The target is a predicted nucleic acid-binding protein with a PIN domain, from an unclassified Candidatus Kentron. The sequence used here may be just one domain of it.

Target sequence: MTEYVFDTSALLSYIEDEEGAETIADLLGKALDGEISIFISTITAIEFFSASVKKQGWAVAKERLEQMEDLPLIEEPLNSNFRKIIGEMQFEIIDEITAVKRLDFADSCIAGLARSKNAVLVHKDRHFKSVEDEIEQLALPYHEYG

The site is mostly helical and rich in acidic residues. One stretch, from Tyr14 to Glu35, sets carboxylates around the nonpolar Ala25, Leu28 and Leu32. Another, from Gln56 to Pro72, includes Val60, Glu63, Arg64, Glu66 and Asp70. The binder is a 93-residue minibinder that meets this site with its first two helices.

Starting binder sequence: TIRKLWRELLKLQREFWRYYIEFYARSDDGEELEDPRSYFKEVRKINREAQRAIRRRRRRGDPDSEEEVVREIQEFIRQFRRIMREFRRRIRR

In silico complex, binder last:
Amino acid sequence: MTEYVFDTSALLSYIEDEEGAETIADLLGKALDGEISIFISTITAIEFFSASVKKQGWAVAKERLEQMEDLPLIEEPLNSNFRKIIGEMQFEIIDEITAVKRLDFADSCIAGLARSKNAVLVHKDRHFKSVEDEIEQLALPYHEYG
Amino acid sequence: TIRKLWRELLKLQREFWRYYIEFYARSDDGEELEDPRSYFKEVRKINREAQRAIRRRRRRGDPDSEEEVVREIQEFIRQFRRIMREFRRRIRR
């Protein structure tokens, strides 16, 4: 069974009817049929709500969160089992004492979830290119795929 | 198929949401309209009921339930479109 993790940008692409929304709708259909599982980090849920508040205000954002909660997604809370893998996503480890930052905290949490599940990370965020060798990805197009 | 009908409902949901946001953008000038949240609640209920019907088909797994679910979702699509037309009529002046 193939597992997927949605980044915040993937959810926003679906809800906002942006390019890539039909790809997300196809995955949601497969999840509803039980063919796949789709996870989101609690960080994704938080970012989705925060972005909605910023863009459209509190009342609309609350309704958007309700819309998201109706989707066939599995929200995975952050816990101690993820500490190491999130750090490994945030930093490229060069040697015993050298590490280079490659993702911010939120992206590292989402990438860490994807890595821990051996899942395909679905996103529209080019920052995840920095971990392309670590995590299988489905990058949504800016224009309709084709 | 059921997946095709489900995708049609998802498209309607996203289209409704665009009109809903347009309403909020226009109504801040003191426009007198019914609470638009009632329309949002109705379309959410339709989508939840459609999901429940699809999951019921999956759990039961019998062929007769598929035809039943197809008919249910087609009726949900008709209901959704009626709600969309009514909402669009009310936000136009």

All structures and effects on binding described here are computed, not measured. Each round makes one substitution in the parent, the best design up to that point, and is judged against it.

Round 1. What happens when binder Arg44, in helix 2, is changed to Asn?

Prediction: The substitution is computed to be unfavorable, so the parent stays. Arg44 forms salt bridges with target Glu66 and Asp70, which a short, neutral Asn cannot replace. That is the likely cost, though the variant cannot be placed reliably on the target.

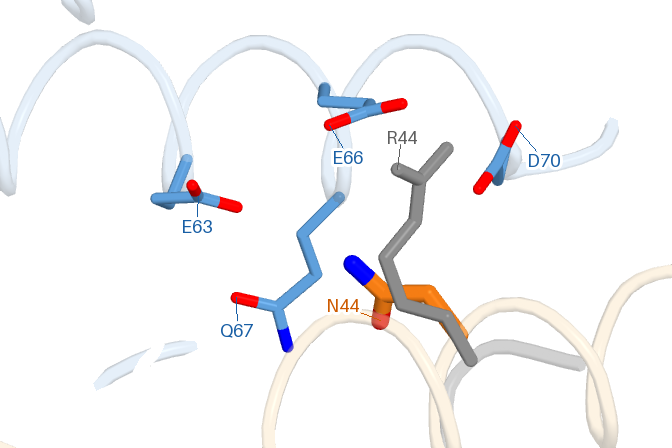
Arg44 to Asn, with the old side chain in gray, the new one in orange, and target Glu63, Glu66, Gln67 and Asp70 in blue. Only one of the repeated predictions is pictured each time, with dashes for its possible hydrogen bonds; the description keeps to bonds found in a majority of the models.

Round 2. How does Leu10 to Ile, in helix 1, fare?

Prediction: It is computed to be neutral and is not kept. Leu10 rests against target Ala25, and Ile keeps that contact while also reaching Tyr14. Elsewhere, binder Ile21 meets target Gln56 and binder Phe40 meets target Glu66, without net benefit. Either aliphatic shape seems to fit.

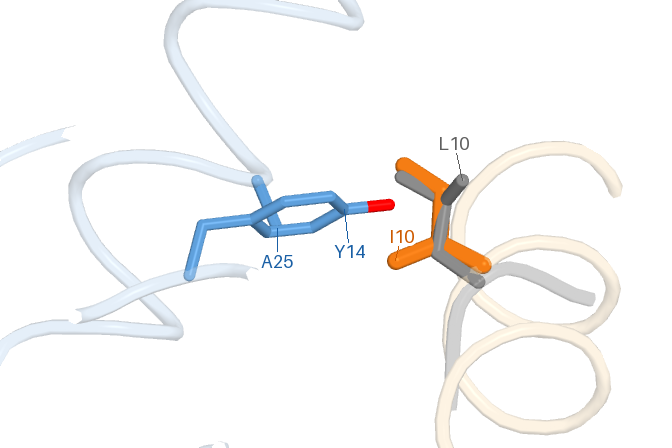
Leu10 to Ile, with target Tyr14 and Ala25.

Round 3. What does Arg44 to Tyr do in helix 2?

Prediction: This change is computed to be strongly unfavorable and is dropped. The variant's binding mode is uncertain, but an uncharged ring cannot reproduce the salt bridges to target Glu66 and Asp70, and its rigid bulk may also fit poorly.

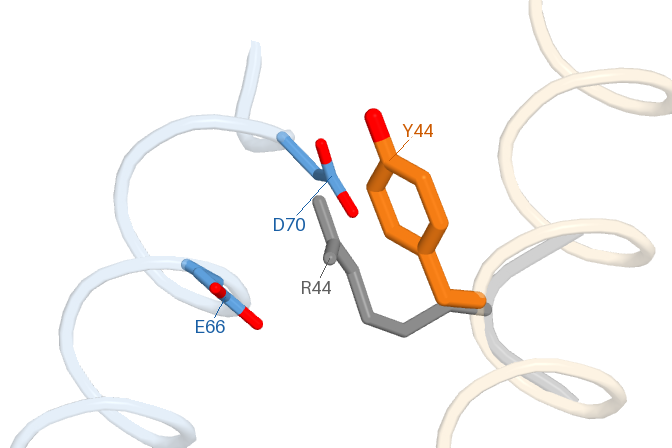
Arg44 to Tyr, laid onto the parent's pose, with target Glu66 and Asp70.

Round 4. What follows from Tyr20 to Phe, in helix 1?

Prediction: The effect is computed to be unfavorable, and Tyr stays. Tyr20 lies against target Glu63 and hydrogen bonds to it. Phe lacks the hydroxyl, which suggests that the bond matters in this parent, although the variant has no dependable modelled position.

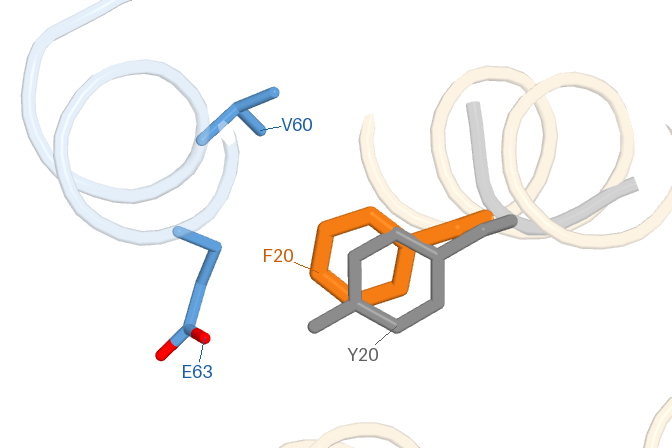
Tyr20 to Phe, with target Val60 and Glu63.

Round 5. What about Lys11 to His, in helix 1?

Prediction: Computed to be neutral, the substitution is left behind. Lys11 only grazes target Glu22, and His makes no consistent contact, so there is probably little to lose. Binder Phe40 again picks up target Glu66.

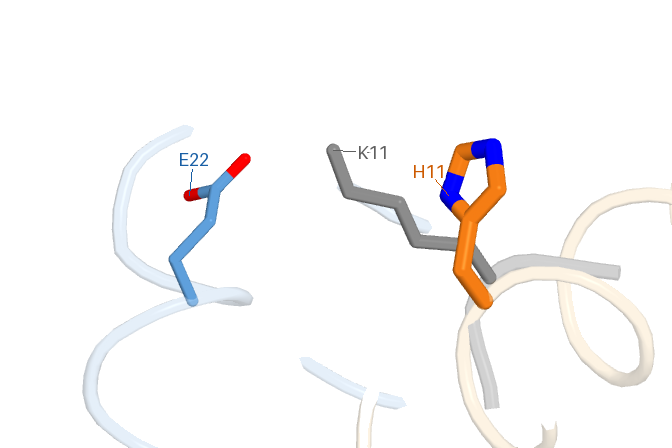
Lys11 to His, with target Glu22.

Round 6. How does Arg37 to Lys, in helix 2, compare with the parent?

Prediction: The exchange is computed to be about even, and Arg stays. Arg37 forms salt bridges with target Glu63 and Glu66, whereas Lys only brushes Glu63. Packing also lapses between binder Arg14 and target Asp17, and between binder Arg55 and target Leu32. Apparently not every salt bridge here carries much weight.

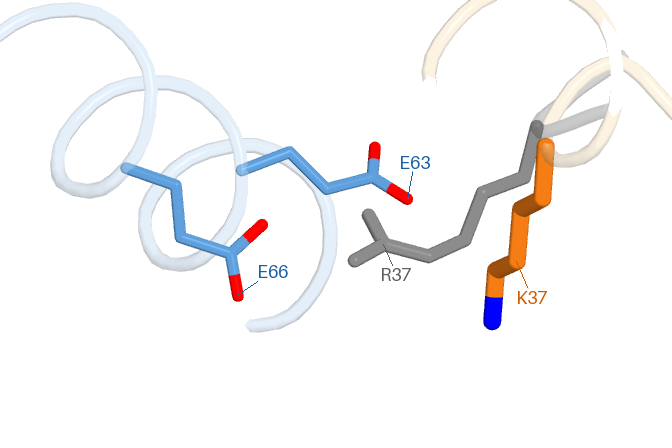
Arg37 to Lys, with target Glu63 and Glu66.

Round 7. What is the effect of Trp6 to Phe, in helix 1?

Prediction: The substitution is computed to be favorable, and the variant becomes the parent. Trp6 leans on target Leu32, while Phe touches both Leu32 and Gly29. Glycine leaves a shallow hollow on a helix surface, and the smaller ring may settle into it more closely.

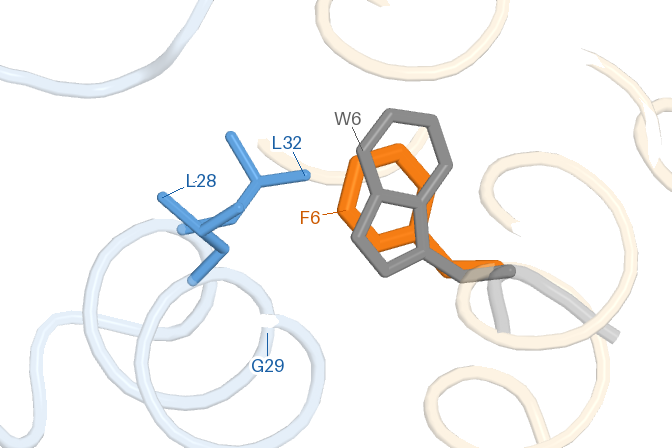
Trp6 to Phe, with target Leu28, Gly29 and Leu32.

Round 8. With Phe6 in place, how does Arg44 to His fare?

Prediction: It is computed to be strongly unfavorable, so Arg remains. No trustworthy complex emerges. His is shorter than Arg and mostly uncharged at neutral pH, so it presumably cannot maintain the bridges from helix 2 to target Glu66 and Asp70.

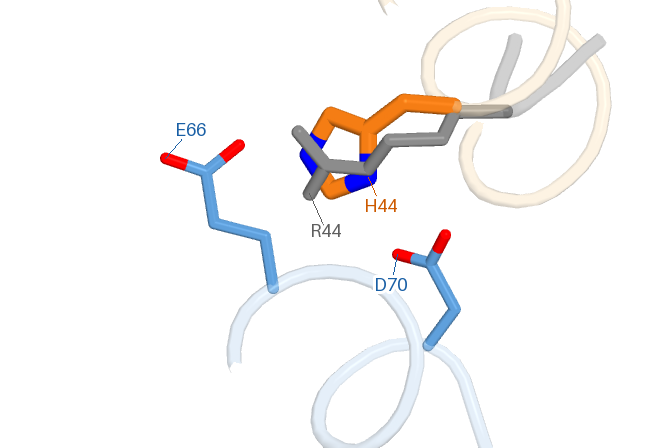
Arg44 to His, with target Glu66 and Asp70.

Round 9. What comes of Gln13 to Leu, in helix 1?

Prediction: The result is computed to be strongly unfavorable, and Gln is retained. Gln13 has only marginal contact with target Gln67, and the variant's placement is uncertain. The contacts do not explain so large an effect.

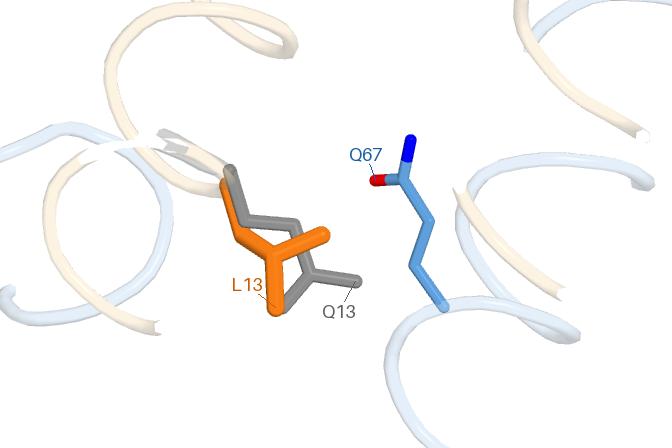
Gln13 to Leu, with target Gln67.

Round 10. What does Ile54 to Leu do in helix 2?

Prediction: This swap is computed to be strongly unfavorable and is discarded. Ile54 sits against target Leu32, while the variant finds no well-defined position. Because the two side chains match in size and are both nonpolar, the location of the branch may be what matters.

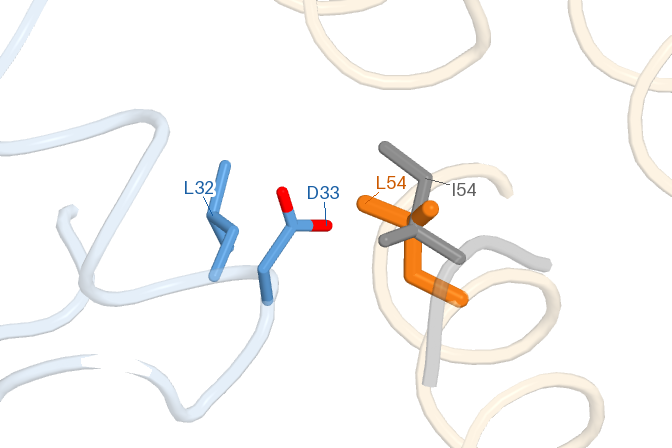
Ile54 to Leu, with target Leu32 and Asp33.

Round 11. What happens with Trp17 to Asp, in helix 1?

Prediction: The change is computed to be strongly favorable and joins Phe6 in a new parent. Trp17 lies across target Val60, Glu63, Arg64 and Gln67. Asp instead touches target Ile15 and Arg64 and forms a salt bridge with the latter. Pairing with this basic residue plausibly outweighs the like charge of nearby target Glu63.

The surroundings adjust too, which may contribute. Binder Tyr20 and Ile21 gain contact with target Val60 as binder Tyr24 loses it, and binder Arg44 gains packing against target Asp70. Binder Arg14 stops packing against the target's own Asp17. Tyr20 also gives up its hydrogen bond to target Glu63, so that bond seems dispensable in this arrangement.

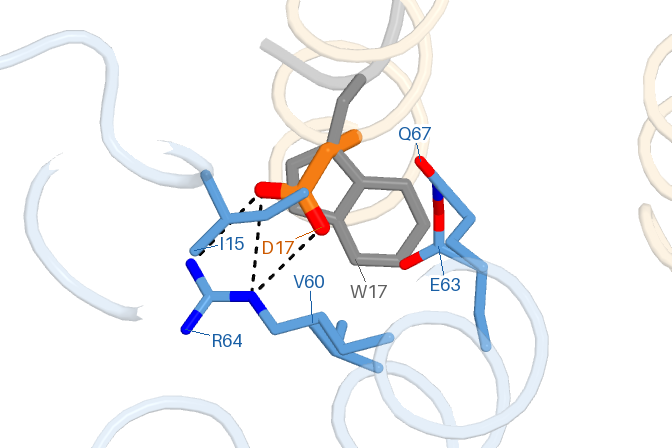
Trp17 to Asp, with target Ile15, Val60, Glu63, Arg64 and Gln67.

Round 12. How does the design respond to Arg14 to Thr, in helix 1?

Prediction: Thr is computed to be strongly unfavorable here and is not adopted. Binder Arg14 lies against target Tyr14 and forms salt bridges with target Asp17 and Glu22. The variant's contacts are uncertain, but Thr probably lacks both the reach and the charge for this role.

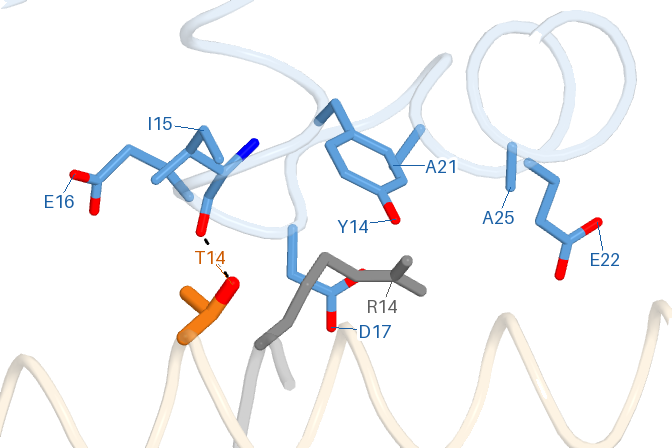
Arg14 to Thr, with target residues including Tyr14, Asp17 and Glu22.

Round 13. What about Ile21 to Val, in helix 1?

Prediction: The effect is computed to be neutral, leaving the parent unchanged. Both side chains touch target Gln56 and Val60, so the extra carbon of Ile seems unnecessary. Binder Arg58 loses contact with target Gly34 at no evident cost.

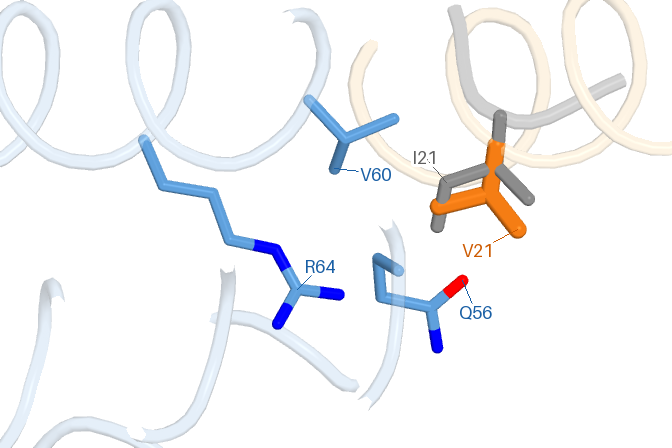
Ile21 to Val, with target Gln56, Val60 and Arg64.

Round 14. What follows from Gln51 to Met, in helix 2?

Prediction: It is computed to make little difference, and Gln stays. Gln51 touches target Leu32 and hydrogen bonds to the backbone of target Asp70. Met loses the bond but rests against both residues, perhaps an even trade.

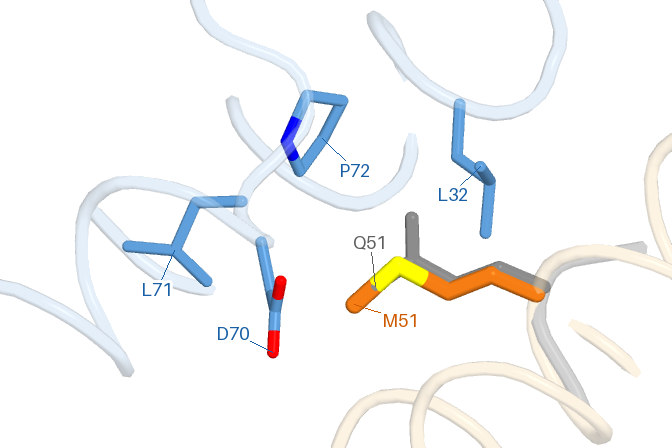
Gln51 to Met, with target Leu32, Asp70, Leu71 and Pro72.

Round 15. How does Arg3 to Lys, early in helix 1, fare?

Prediction: Lys is computed to be unfavorable and is set aside. Arg3 contacts target Lys30 and bridges to Asp33 and Glu35. The new side chain touches target Gly29 and keeps only the Glu35 bridge, suggesting that the broad guanidinium group of Arg spans these acids better.

Binder Gln13 gains a backbone hydrogen bond with target Gln67, and binder Arg14 reaches target Ile15, while binder Arg58 loses target Gly34.

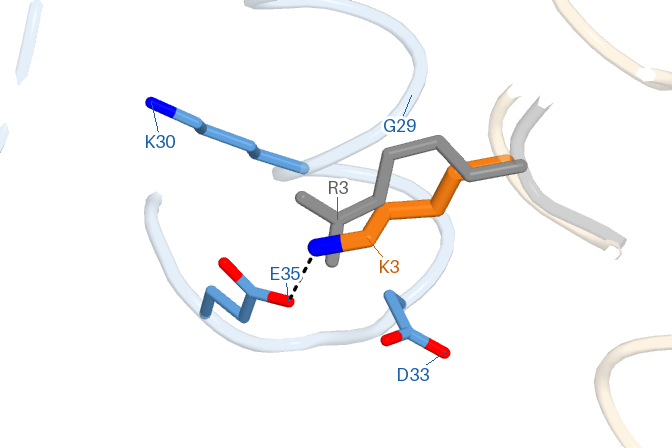
Arg3 to Lys, with target Gly29, Lys30, Asp33 and Glu35.

Round 16. What is the effect of Ile2 to Val, in helix 1?

Prediction: The substitution is computed to be neutral and is not carried forward. Neither residue holds a lasting contact with the target, which probably explains the tolerance. The Gln13 bond appears and the Arg58 contact disappears as in the previous round, so those shifts alone seem to matter little.

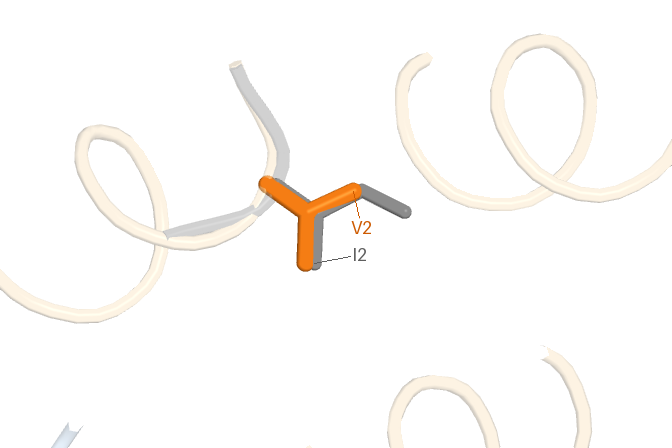
Ile2 to Val, with no target residue near enough to draw.

Round 17. What does Arg7 to Pro do in helix 1?

Prediction: Pro is computed to be strongly unfavorable, and the parent stands. Arg7 forms salt bridges with target Glu22 and Asp26, and the variant cannot be positioned with confidence. Pro removes the charge and, lacking a backbone NH, may also disrupt the helix.

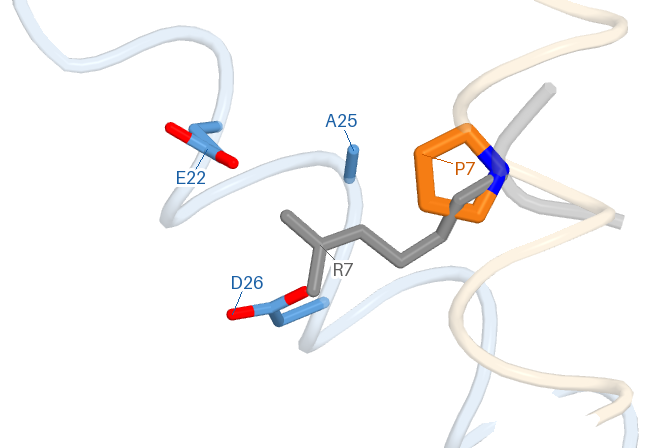
Arg7 to Pro, with target Glu22, Ala25 and Asp26.

Which design comes out best overall?

It is the starting binder with Trp6 to Phe and Trp17 to Asp. It is computed to be far more favorable than the start, and its interface is predicted with confidence.

Final binder sequence: TIRKLFRELLKLQREFDRYYIEFYARSDDGEELEDPRSYFKEVRKINREAQRAIRRRRRRGDPDSEEEVVREIQEFIRQFRRIMREFRRRIRR

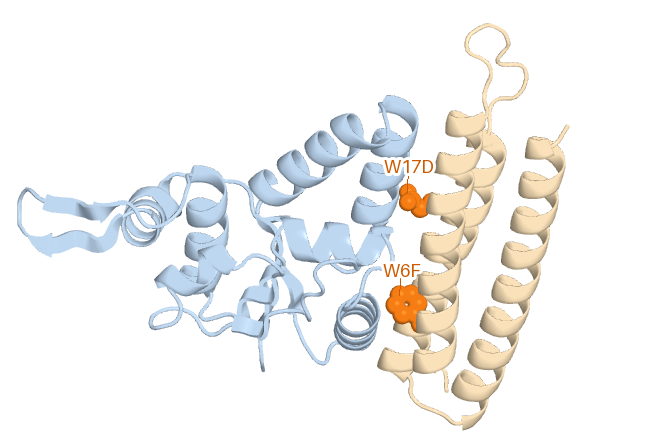
The final complex, with the target in pale blue, the binder in pale orange, and binder Phe6 and Asp17 as orange spheres.

What does this target want from a binder?

The predictions favor long, positive side chains facing the target's acids: binder Arg3 at Asp33 and Glu35, Arg7 at Glu22 and Asp26, Arg14 at Asp17 and Glu22, and Arg44 at Glu66, Glu69 and Asp70. Charge matching is local, however, and opposite target Arg64 they favor a small, acidic Asp over Trp at binder position 17.

Around target Leu32, they favor particular nonpolar shapes, Phe at binder position 6 and Ile at 54. They also support keeping binder Gln13, for unclear reasons, and Tyr20, though its hydroxyl is tested only in the starting design. Binder positions 2, 10, 11, 21, 37 and 51 each tolerate the one alternative tried.

They disfavor neutral replacements at binder positions 14 and 44, proline at 7, and Leu at 13. Even conservative exchanges, such as Lys for Arg3 or Leu for Ile54, are predicted to weaken binding.